# Fitting a nanobody to an Hpt domain

A surface that mixes oily side chains, charged groups and exposed backbone poses a chemical problem: a binder must cover the nonpolar parts without stranding polar groups away from water. Here that surface belongs to an Hpt domain-containing protein from Acidaminococcaceae, and the binder is a nanobody. All structures and effects on binding are computed, and none has been measured.

Target sequence: MLSMESLKEYGVKTNEGLARCCNMEAFYFKMITASVNDANFDKLGKALEAKDLKEAFEAAHALKGVAGNLALDPLYDAICEIVEPLRAGEDRDYTEAYKKVTDARDRLIAII

Starting nanobody: EVQLVESGGGLVQAGGSLRLSCVASGIIVSKNMMAWYRQPPGNERDWVATIFGDASNYADSVKGRFTVSRDNAKNTLYLQMNSLEPEDTATYYCWDFFTSIWGQGTLVTVSS

The two are predicted to dock like this:
């Protein structure tokens, strides 16, 4: 179940995220729940499969913003590892980087 | 389509004041949790202030100097910035939590 303790165990900077949500705990949890269902996770995966690096960058960059604003550090860090090569337009194998992103999201889903 | 357009930036001397505006379309500012962020040159975006309903909260570095507010009739978010310091130099962005949409930013330069 989603709680301040489970978020801290996952690695969230809960005090920072809560402060950005005006200390409204229920709203913060609602935004975290919405974040794991963000359409940009699927868009990123599809763009990588199609080797559309511009579309992949845009999706990853949007996810970086959401994860950063909610202080979701493990997810944010995983996204940062994929967003920078995509920004540079590097044509490389993104399978491991994408898996790190989906693994971080899935671990967050497991506590909701 | 949701759009956020920031304005009101400029060059100001230390100790001065500016009011930034963020005009929204496609969302209703009074029904959303809205925030101001800033990106100093060469740095990541930092949270500045959030407003939702009657609640607001501020980063420690701006408390007492900045005030977030809105005008519901104009669907506009404001940031009143007083006692400006050179460290406040940044591009300022508004952010909508529900849609995860950023504005394009407005530059504030504070000279010593």
């Amino acid at each position: 179940m989603l709680s301040m303790e489970s978020l801290k165990e996952y690695g969230v900077k809960t005090n920072e995220g809560l402060a950005r949500c005006c200390n409204m705990e229920a709203f913060y949890f609602k935004m975290i729940t919405a974040s794991v269902n963000d359409a940009n996770f699927d868009k990123l995966g599809k763009a990588l499969e199609a080797k559309d690096l511009k579309e992949a960058f845009e999706a990853a960059h949007a996810l970086k913003g959401v994860a950063g604003n909610l202080a979701l550090d493990p997810l944010y860090d995983a996204i940062c590892e994929i967003v920078e090569p995509l920004r540079a337009g590097e044509d490389r194998d993104y399978t491991e980087a994408y898996k790190k992103v989906t693994d971080a999201r899935d671990r967050l889903i497991a506590i909701i | 389509e949701v759009q956020l357009v920031e304005s009101g930036g400029g060059l100001v001397q230390a100790g001065g004041s500016l009011r930034l505006s963020c005009v929204a379309s496609g969302i209703i500012v009074s029904k959303n949790m809205m925030a101001w962020y800033r990106q100093p040159p060469g740095n990541e975006r930092d949270w500045v202030a959030t407003i939702f309903g009657d609640a607001s909260n501020y980063a420690d570095s701006v408390k007492g100097r900045f005030t977030v507010s809105r005008d519901n009739a104009k669907n506009t978010l404001y940031l009143q910035m007083n006692s400006l310091e050179p460290e406040d130099t940044a591009t300022y962005y508004c952010w909508d939590f529900f849609t995860s949409i950023w504005g394009q930013g407005t530059l504030v330069t504070v000279s010593s």

Residues are numbered sequentially along each chain, not by an antibody scheme. Every change is made in the binder, on the current lead, which at first is the starting nanobody.

## 1. F52L

F52, in the binder's CDR2 loop, rests against target M24. Does F52L reduce affinity?

Yes, predicted affinity decreases. Leucine keeps that contact and reaches target F27, but binder F97 loses its own contact with F27, which may be a poor trade.

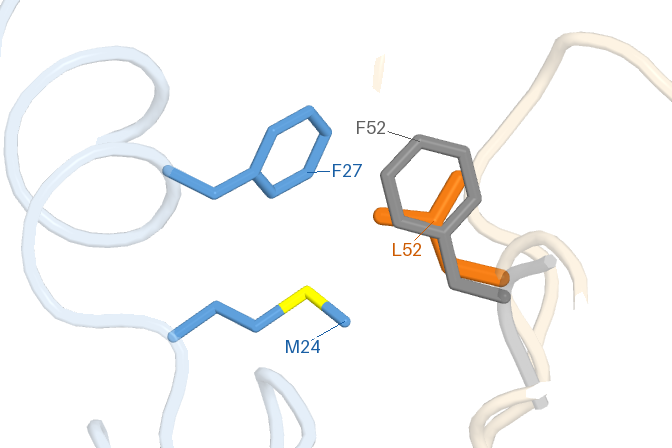
F52L beside target M24 and F27, with the old side chain gray, the new one orange and target residues blue. Here and below, any dashes link polar atoms that lie close in one sampled model; the discussion ignores those that don't recur across predictions.

## 2. A55Y/N57Y

In CDR2, A55 and N57 both touch target C22, and N57 hydrogen-bonds to the backbone of target A19. Would you expect A55Y/N57Y to destabilise the complex?

Yes, the complex is predicted to be much less stable, and no reliable binding arrangement emerges. Two large rings may crowd this spot, though neither can be blamed separately.

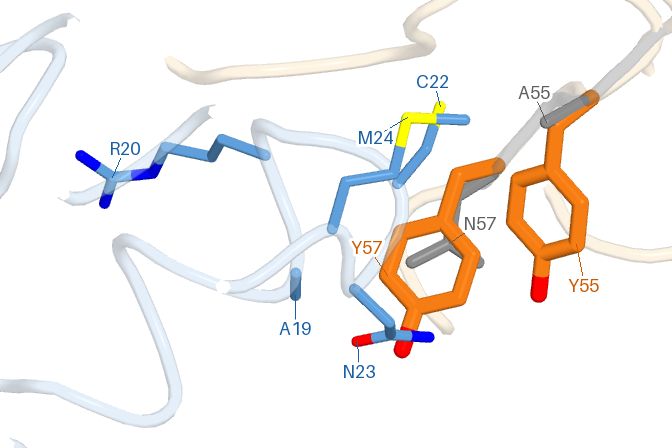
A55Y/N57Y laid onto the current lead's pose, near target A19, C22 and M24.

## 3. N57Q

Does N57Q, which lengthens the amide side chain contacting target A19 and C22, make the binder stick better?

No, modelled binding is far worse. Glutamine still touches C22 but loses the hydrogen bond to A19. One extra methylene probably puts the amide out of register with the target backbone.

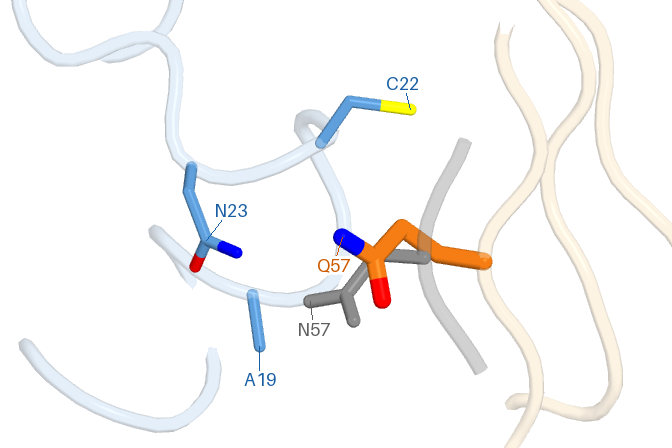
N57Q with target A19, C22 and N23.

## 4. F97E

F97, in CDR3, lies against target F27. Should F97E be avoided?

Yes, predicted binding drops sharply, and the mutant cannot be placed with confidence. The likely cost is replacing ring-to-ring packing with a carboxylate that prefers water.

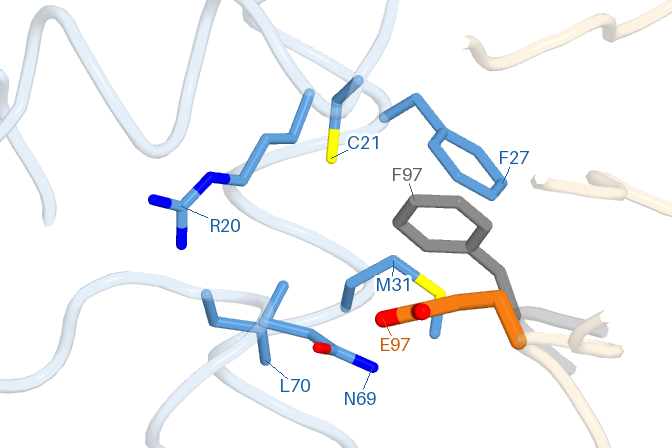
F97E among target R20, F27, N69 and L70.

## 5. N57M

What's the likely effect of N57M, at the residue that bonds to target A19 and touches target C22?

A large loss in binding is expected, with no dependable pose. Methionine is flexible but cannot donate a hydrogen bond, which again suggests that the backbone bond matters.

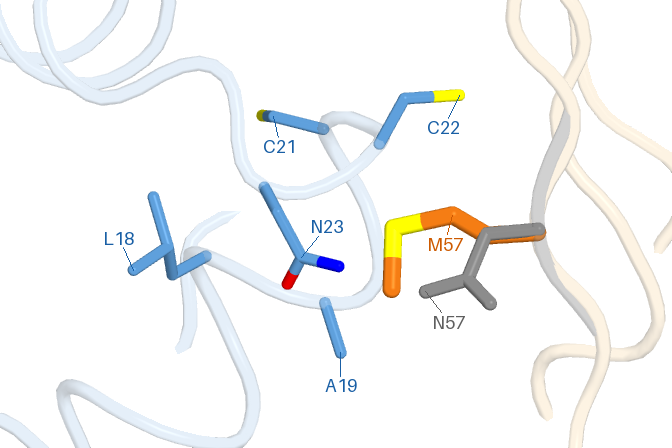
N57M laid onto the current lead's pose, near target A19, C22 and N23.

## 6. N32H/T50S

N32, in CDR1, has no lasting target contact. T50, in CDR2, hydrogen-bonds to the backbone of target R20 and touches both R20 and C22. What's the binding verdict on N32H/T50S?

Favorable: binding is predicted to be stronger, and this mutant becomes the current lead. H32 makes no lasting contact either, while S50 keeps the hydrogen bond but sheds the packing. Binder F97 now reaches target R20, and binder A55 eases off target C22. Removing threonine's methyl may let the interface settle differently, but neither change is tested alone.

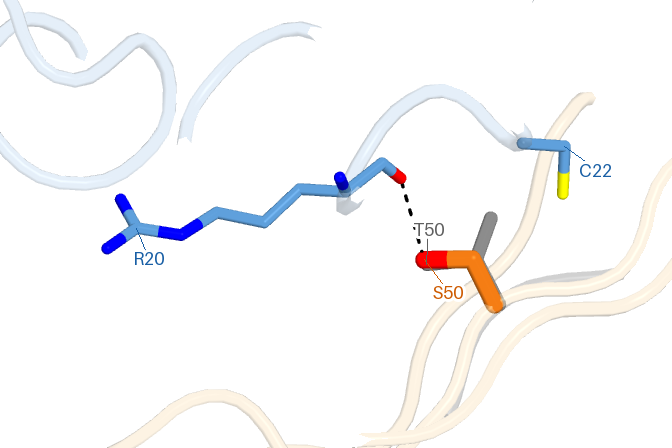
T50S beside target R20 and C22.

## 7. S100P

S100, in CDR3, only grazes target V66. Does S100P reduce affinity?

No, computed affinity increases, and P100 joins the current lead. Proline sits properly against V66. Its nonpolar ring plausibly suits valine better than a hydroxyl does, and it may also stiffen the loop.

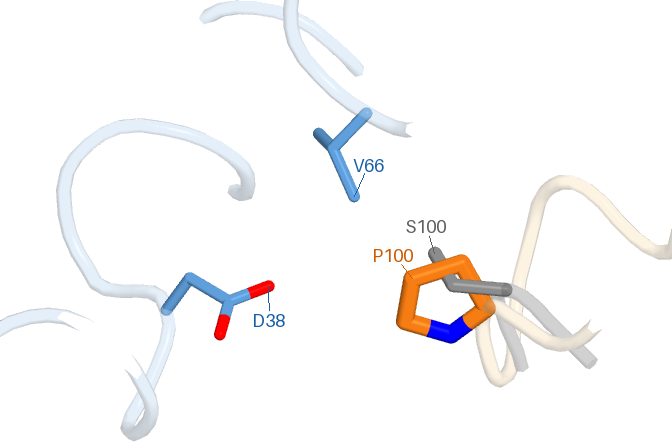
S100P with target D38 and V66.

## 8. N57F

Would you expect N57F, which puts a ring where the amide meets target A19 and C22, to destabilise the complex?

Yes, the prediction is a heavily destabilised complex with no trustworthy pose. Phenylalanine cannot replace the side-chain hydrogen bond, and its bulk may add to the cost.

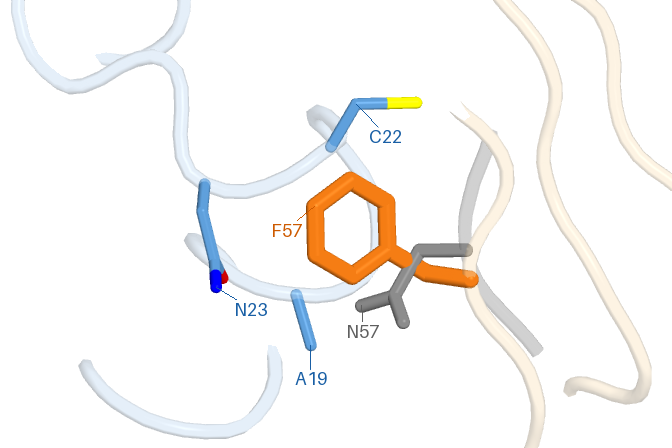
N57F near target A19, C22 and N23.

## 9. P100E

P100 now leans on target V66. Does P100E make the binder stick better?

No, it makes predicted binding much worse. Glutamate still touches V66 but brings a negative charge close to target D38, so repulsion is a likely cause. Binder F97 also loses contact with target L70.

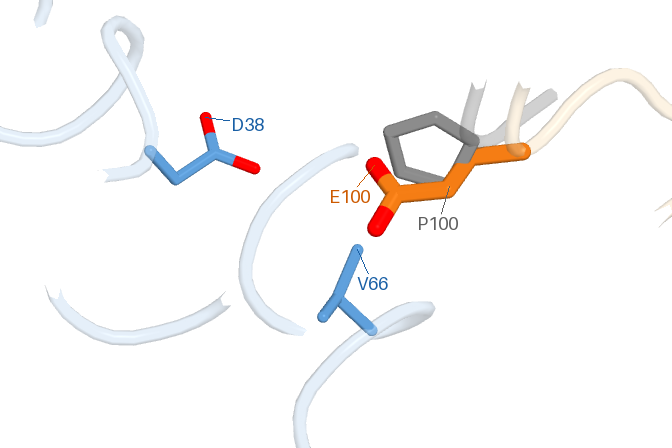
P100E with target D38 and V66.

## 10. F97D/F98M

F97 contacts target R20, F27 and L70, while its neighbour F98 covers target F27 and M31. Should F97D/F98M be avoided?

Yes, modelled binding falls steeply. D97 touches target F27 and M31, but M98 finds no steady partner. Binder W95 and P100 lose target V66, and binder W102 loses target N69. Given F97E, the acid is a reasonable suspect, though this pair does not isolate it.

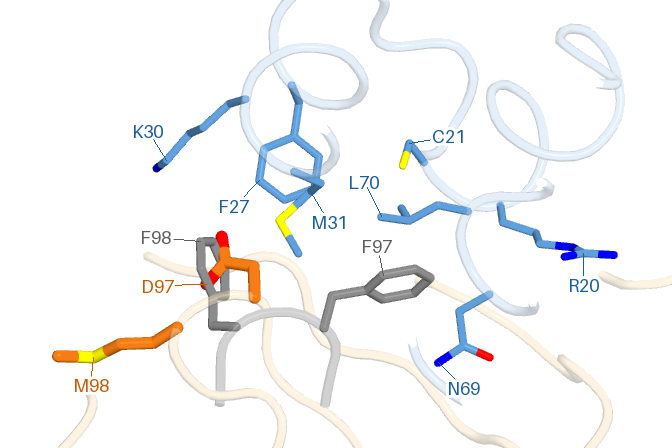
F97D/F98M among target R20, F27, M31 and L70.

## 11. S50K

S50 hydrogen-bonds to the backbone of target R20. What's the likely effect of S50K?

The prediction is a large loss in binding, with no convincing placement of the binder. Lysine is probably too long for this spot, and it would bring a positive charge near the arginine.

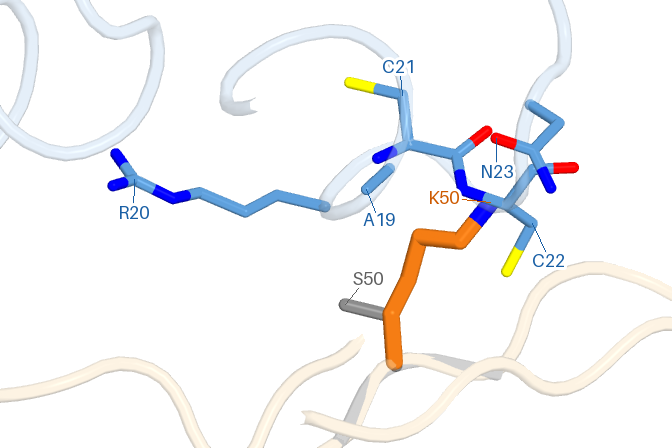
S50K laid onto the current lead's pose, near target A19, R20 and C22.

## 12. M33F/A55P

M33, in CDR1, fits against target C21 and F27, while A55 just brushes target C22 and M24. What's the binding verdict on M33F/A55P?

Unfavorable: computed binding is much weaker. Both positions keep their partners. Binder F52, W95 and F97 gain target F27, G65 and N69 respectively, while F97 loses target R20. These contacts do not explain so large a drop.

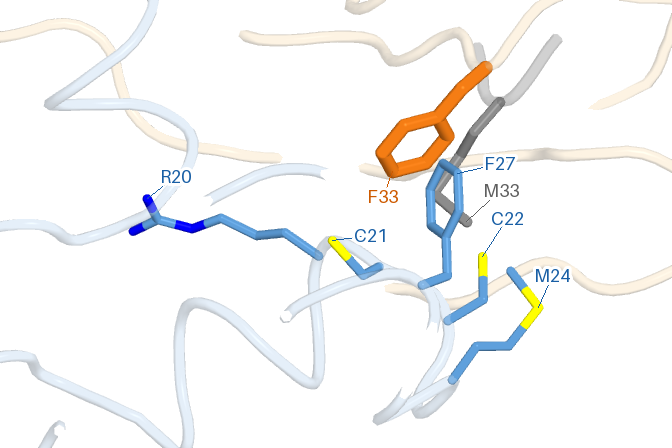
M33F beside target C21, C22 and F27.

## 13. F98Q

F98 lies across target F27 and M31. Does F98Q reduce affinity?

No, affinity is predicted to increase, and Q98 is carried into the current lead. Glutamine keeps both contacts, and binder F97 gains target N69. A ring appears unnecessary here, and a slimmer side chain may give its neighbour room to settle.

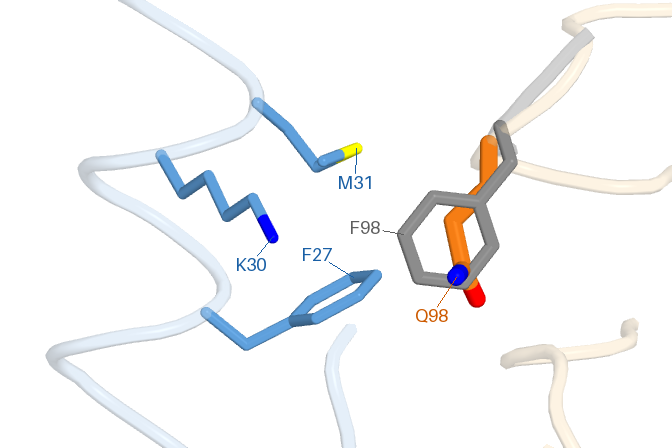
F98Q with target F27, K30 and M31.

## 14. N57I

N57 still contacts target C22 and the backbone of target A19. Would you expect N57I to destabilise the complex?

Yes, the modelled complex is far less stable, and its pose is uncertain. Isoleucine is fairly close to asparagine in size, which points to the missing amide more than to bulk alone.

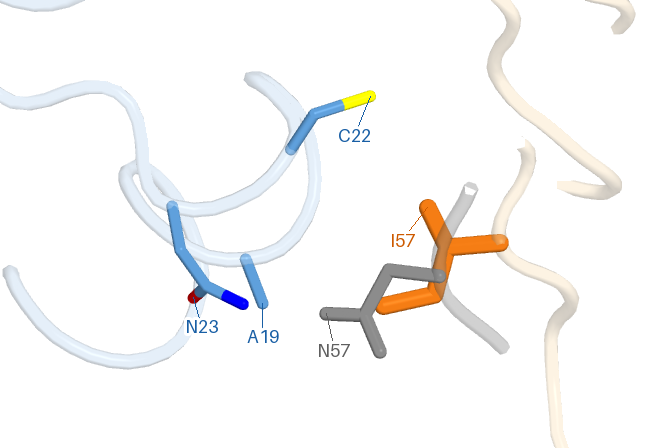
N57I near target A19, C22 and N23.

## 15. A55I

A55 makes only glancing contact with target C22. Does A55I make the binder stick better?

No, predicted binding stays roughly where it was, and the current lead keeps alanine. Isoleucine makes fuller contact with C22, but that extra packing seems to add little.

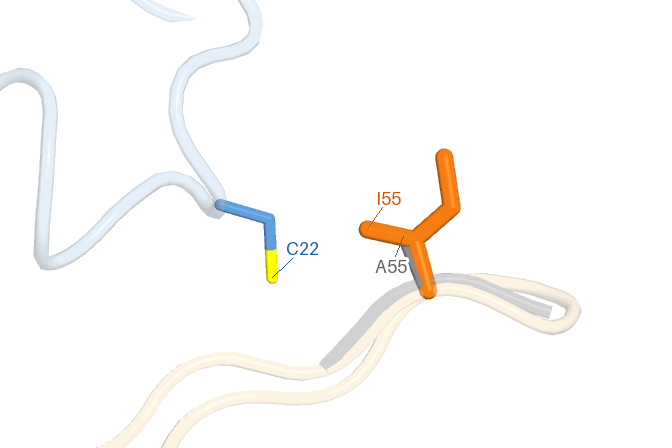
A55I beside target C22.

## 16. W95Y

W95, in CDR3, spans target V66 and N69. Should W95Y be avoided?

Yes, binding is expected to drop. Tyrosine stays against N69 and adds a hydrogen bond to it, but no longer reaches V66. Binder P100 also loses V66, and binder F97 loses N69. The new bond apparently does not repay the lost packing.

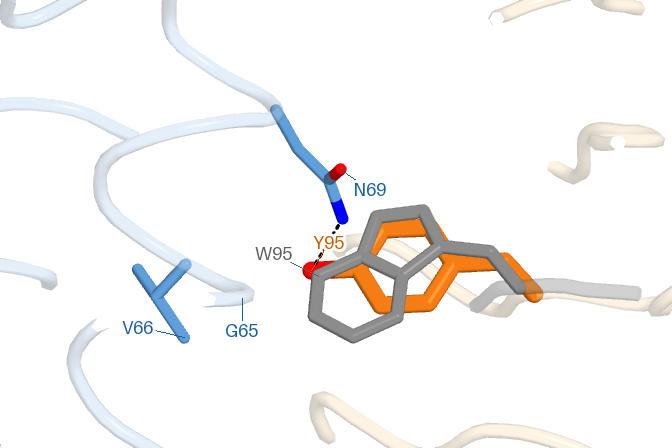
W95Y with target G65, V66 and N69.

## 17. F52Y/W95N

F52 touches target M24, and W95 touches target V66 and N69. What's the likely effect of F52Y/W95N?

A large loss in binding is predicted. Y52 keeps its partner, but N95 has no persistent contact. Binder F97 and Q98 lose target F27, and binder W102 loses target N69. Removing the broad indole may loosen CDR3, in keeping with W95Y, although F52Y could contribute.

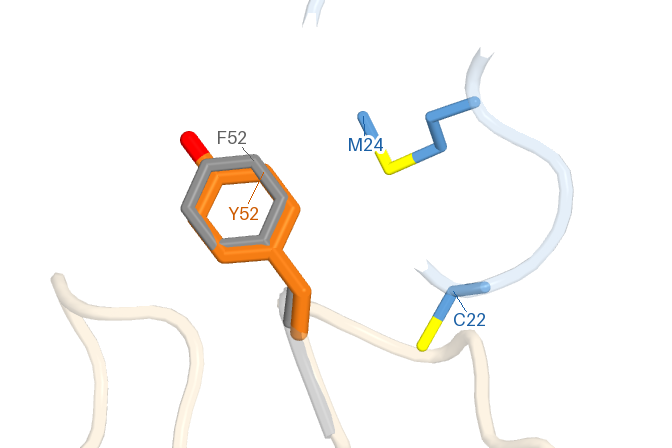
F52Y beside target C22 and M24.

## 18. F97Y

F97 now contacts target R20, C21, F27, N69 and L70. What's the binding verdict on F97Y?

Indifferent: predicted binding shows no real change, so the current lead keeps phenylalanine. Tyrosine holds target F27, N69 and L70 but gives up R20 and C21. Retaining the ring probably preserves the packing that matters most.

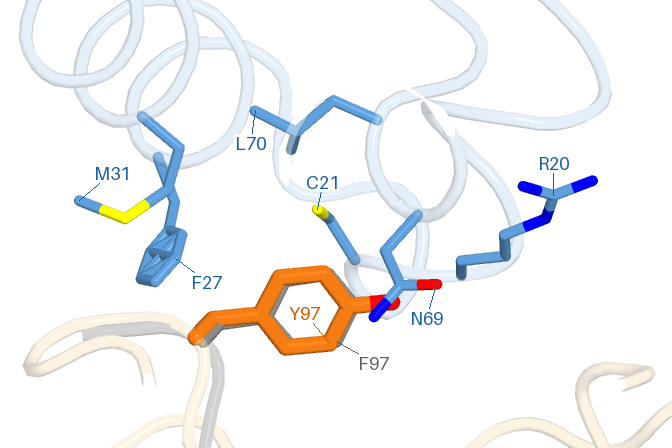
F97Y among target R20, C21, F27, N69 and L70.

## What does this target want from a binder?

The best design carries N32H/T50S/F98Q/S100P. It is predicted to bind far better than the starting nanobody, and its interface is modelled with confidence.

Final sequence: EVQLVESGGGLVQAGGSLRLSCVASGIIVSKHMMAWYRQPPGNERDWVASIFGDASNYADSVKGRFTVSRDNAKNTLYLQMNSLEPEDTATYYCWDFQTPIWGQGTLVTVSS

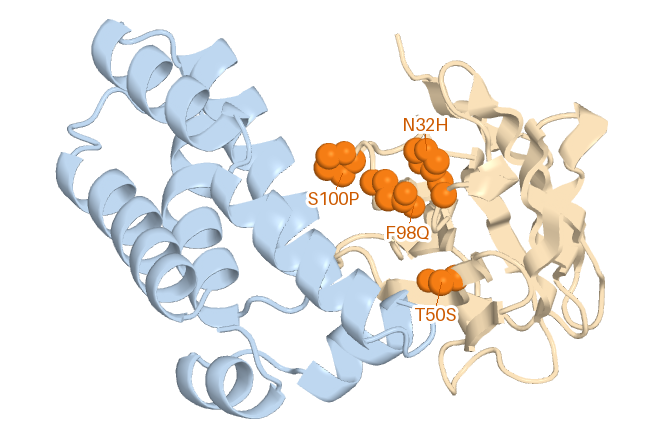
The whole final complex, with the target pale blue, the binder pale orange and side chains that differ from the start as orange spheres.

The predictions favor short polar side chains facing the target's backbone at A19 and R20. Binder position 57 calls for asparagine, since every replacement tried, even glutamine, fares far worse. Serine serves at position 50, though its gain comes paired with N32H.

Against target F27, V66, N69 and L70, they favor a ring-rich CDR3: tryptophan at 95, phenylalanine or tyrosine at 97, and proline at 100. Glutamine is preferred to phenylalanine at 98. Nearby, binder F52 is preferred to leucine over target M24, and position 55 accepts alanine or isoleucine.

Binder M33 sits against target C21, C22 and F27, but is never varied alone. The framework contacts are untested: Y37 and W102 meet target N69, E44 forms a salt bridge with target K64, and W47 covers target A19 and R20.

The predictions argue against acids at binder position 97 or at 100, which lies near target D38, as well as lysine at 50 and the M33F/A55P pair. They also suggest judging any new contact by what its neighbours lose.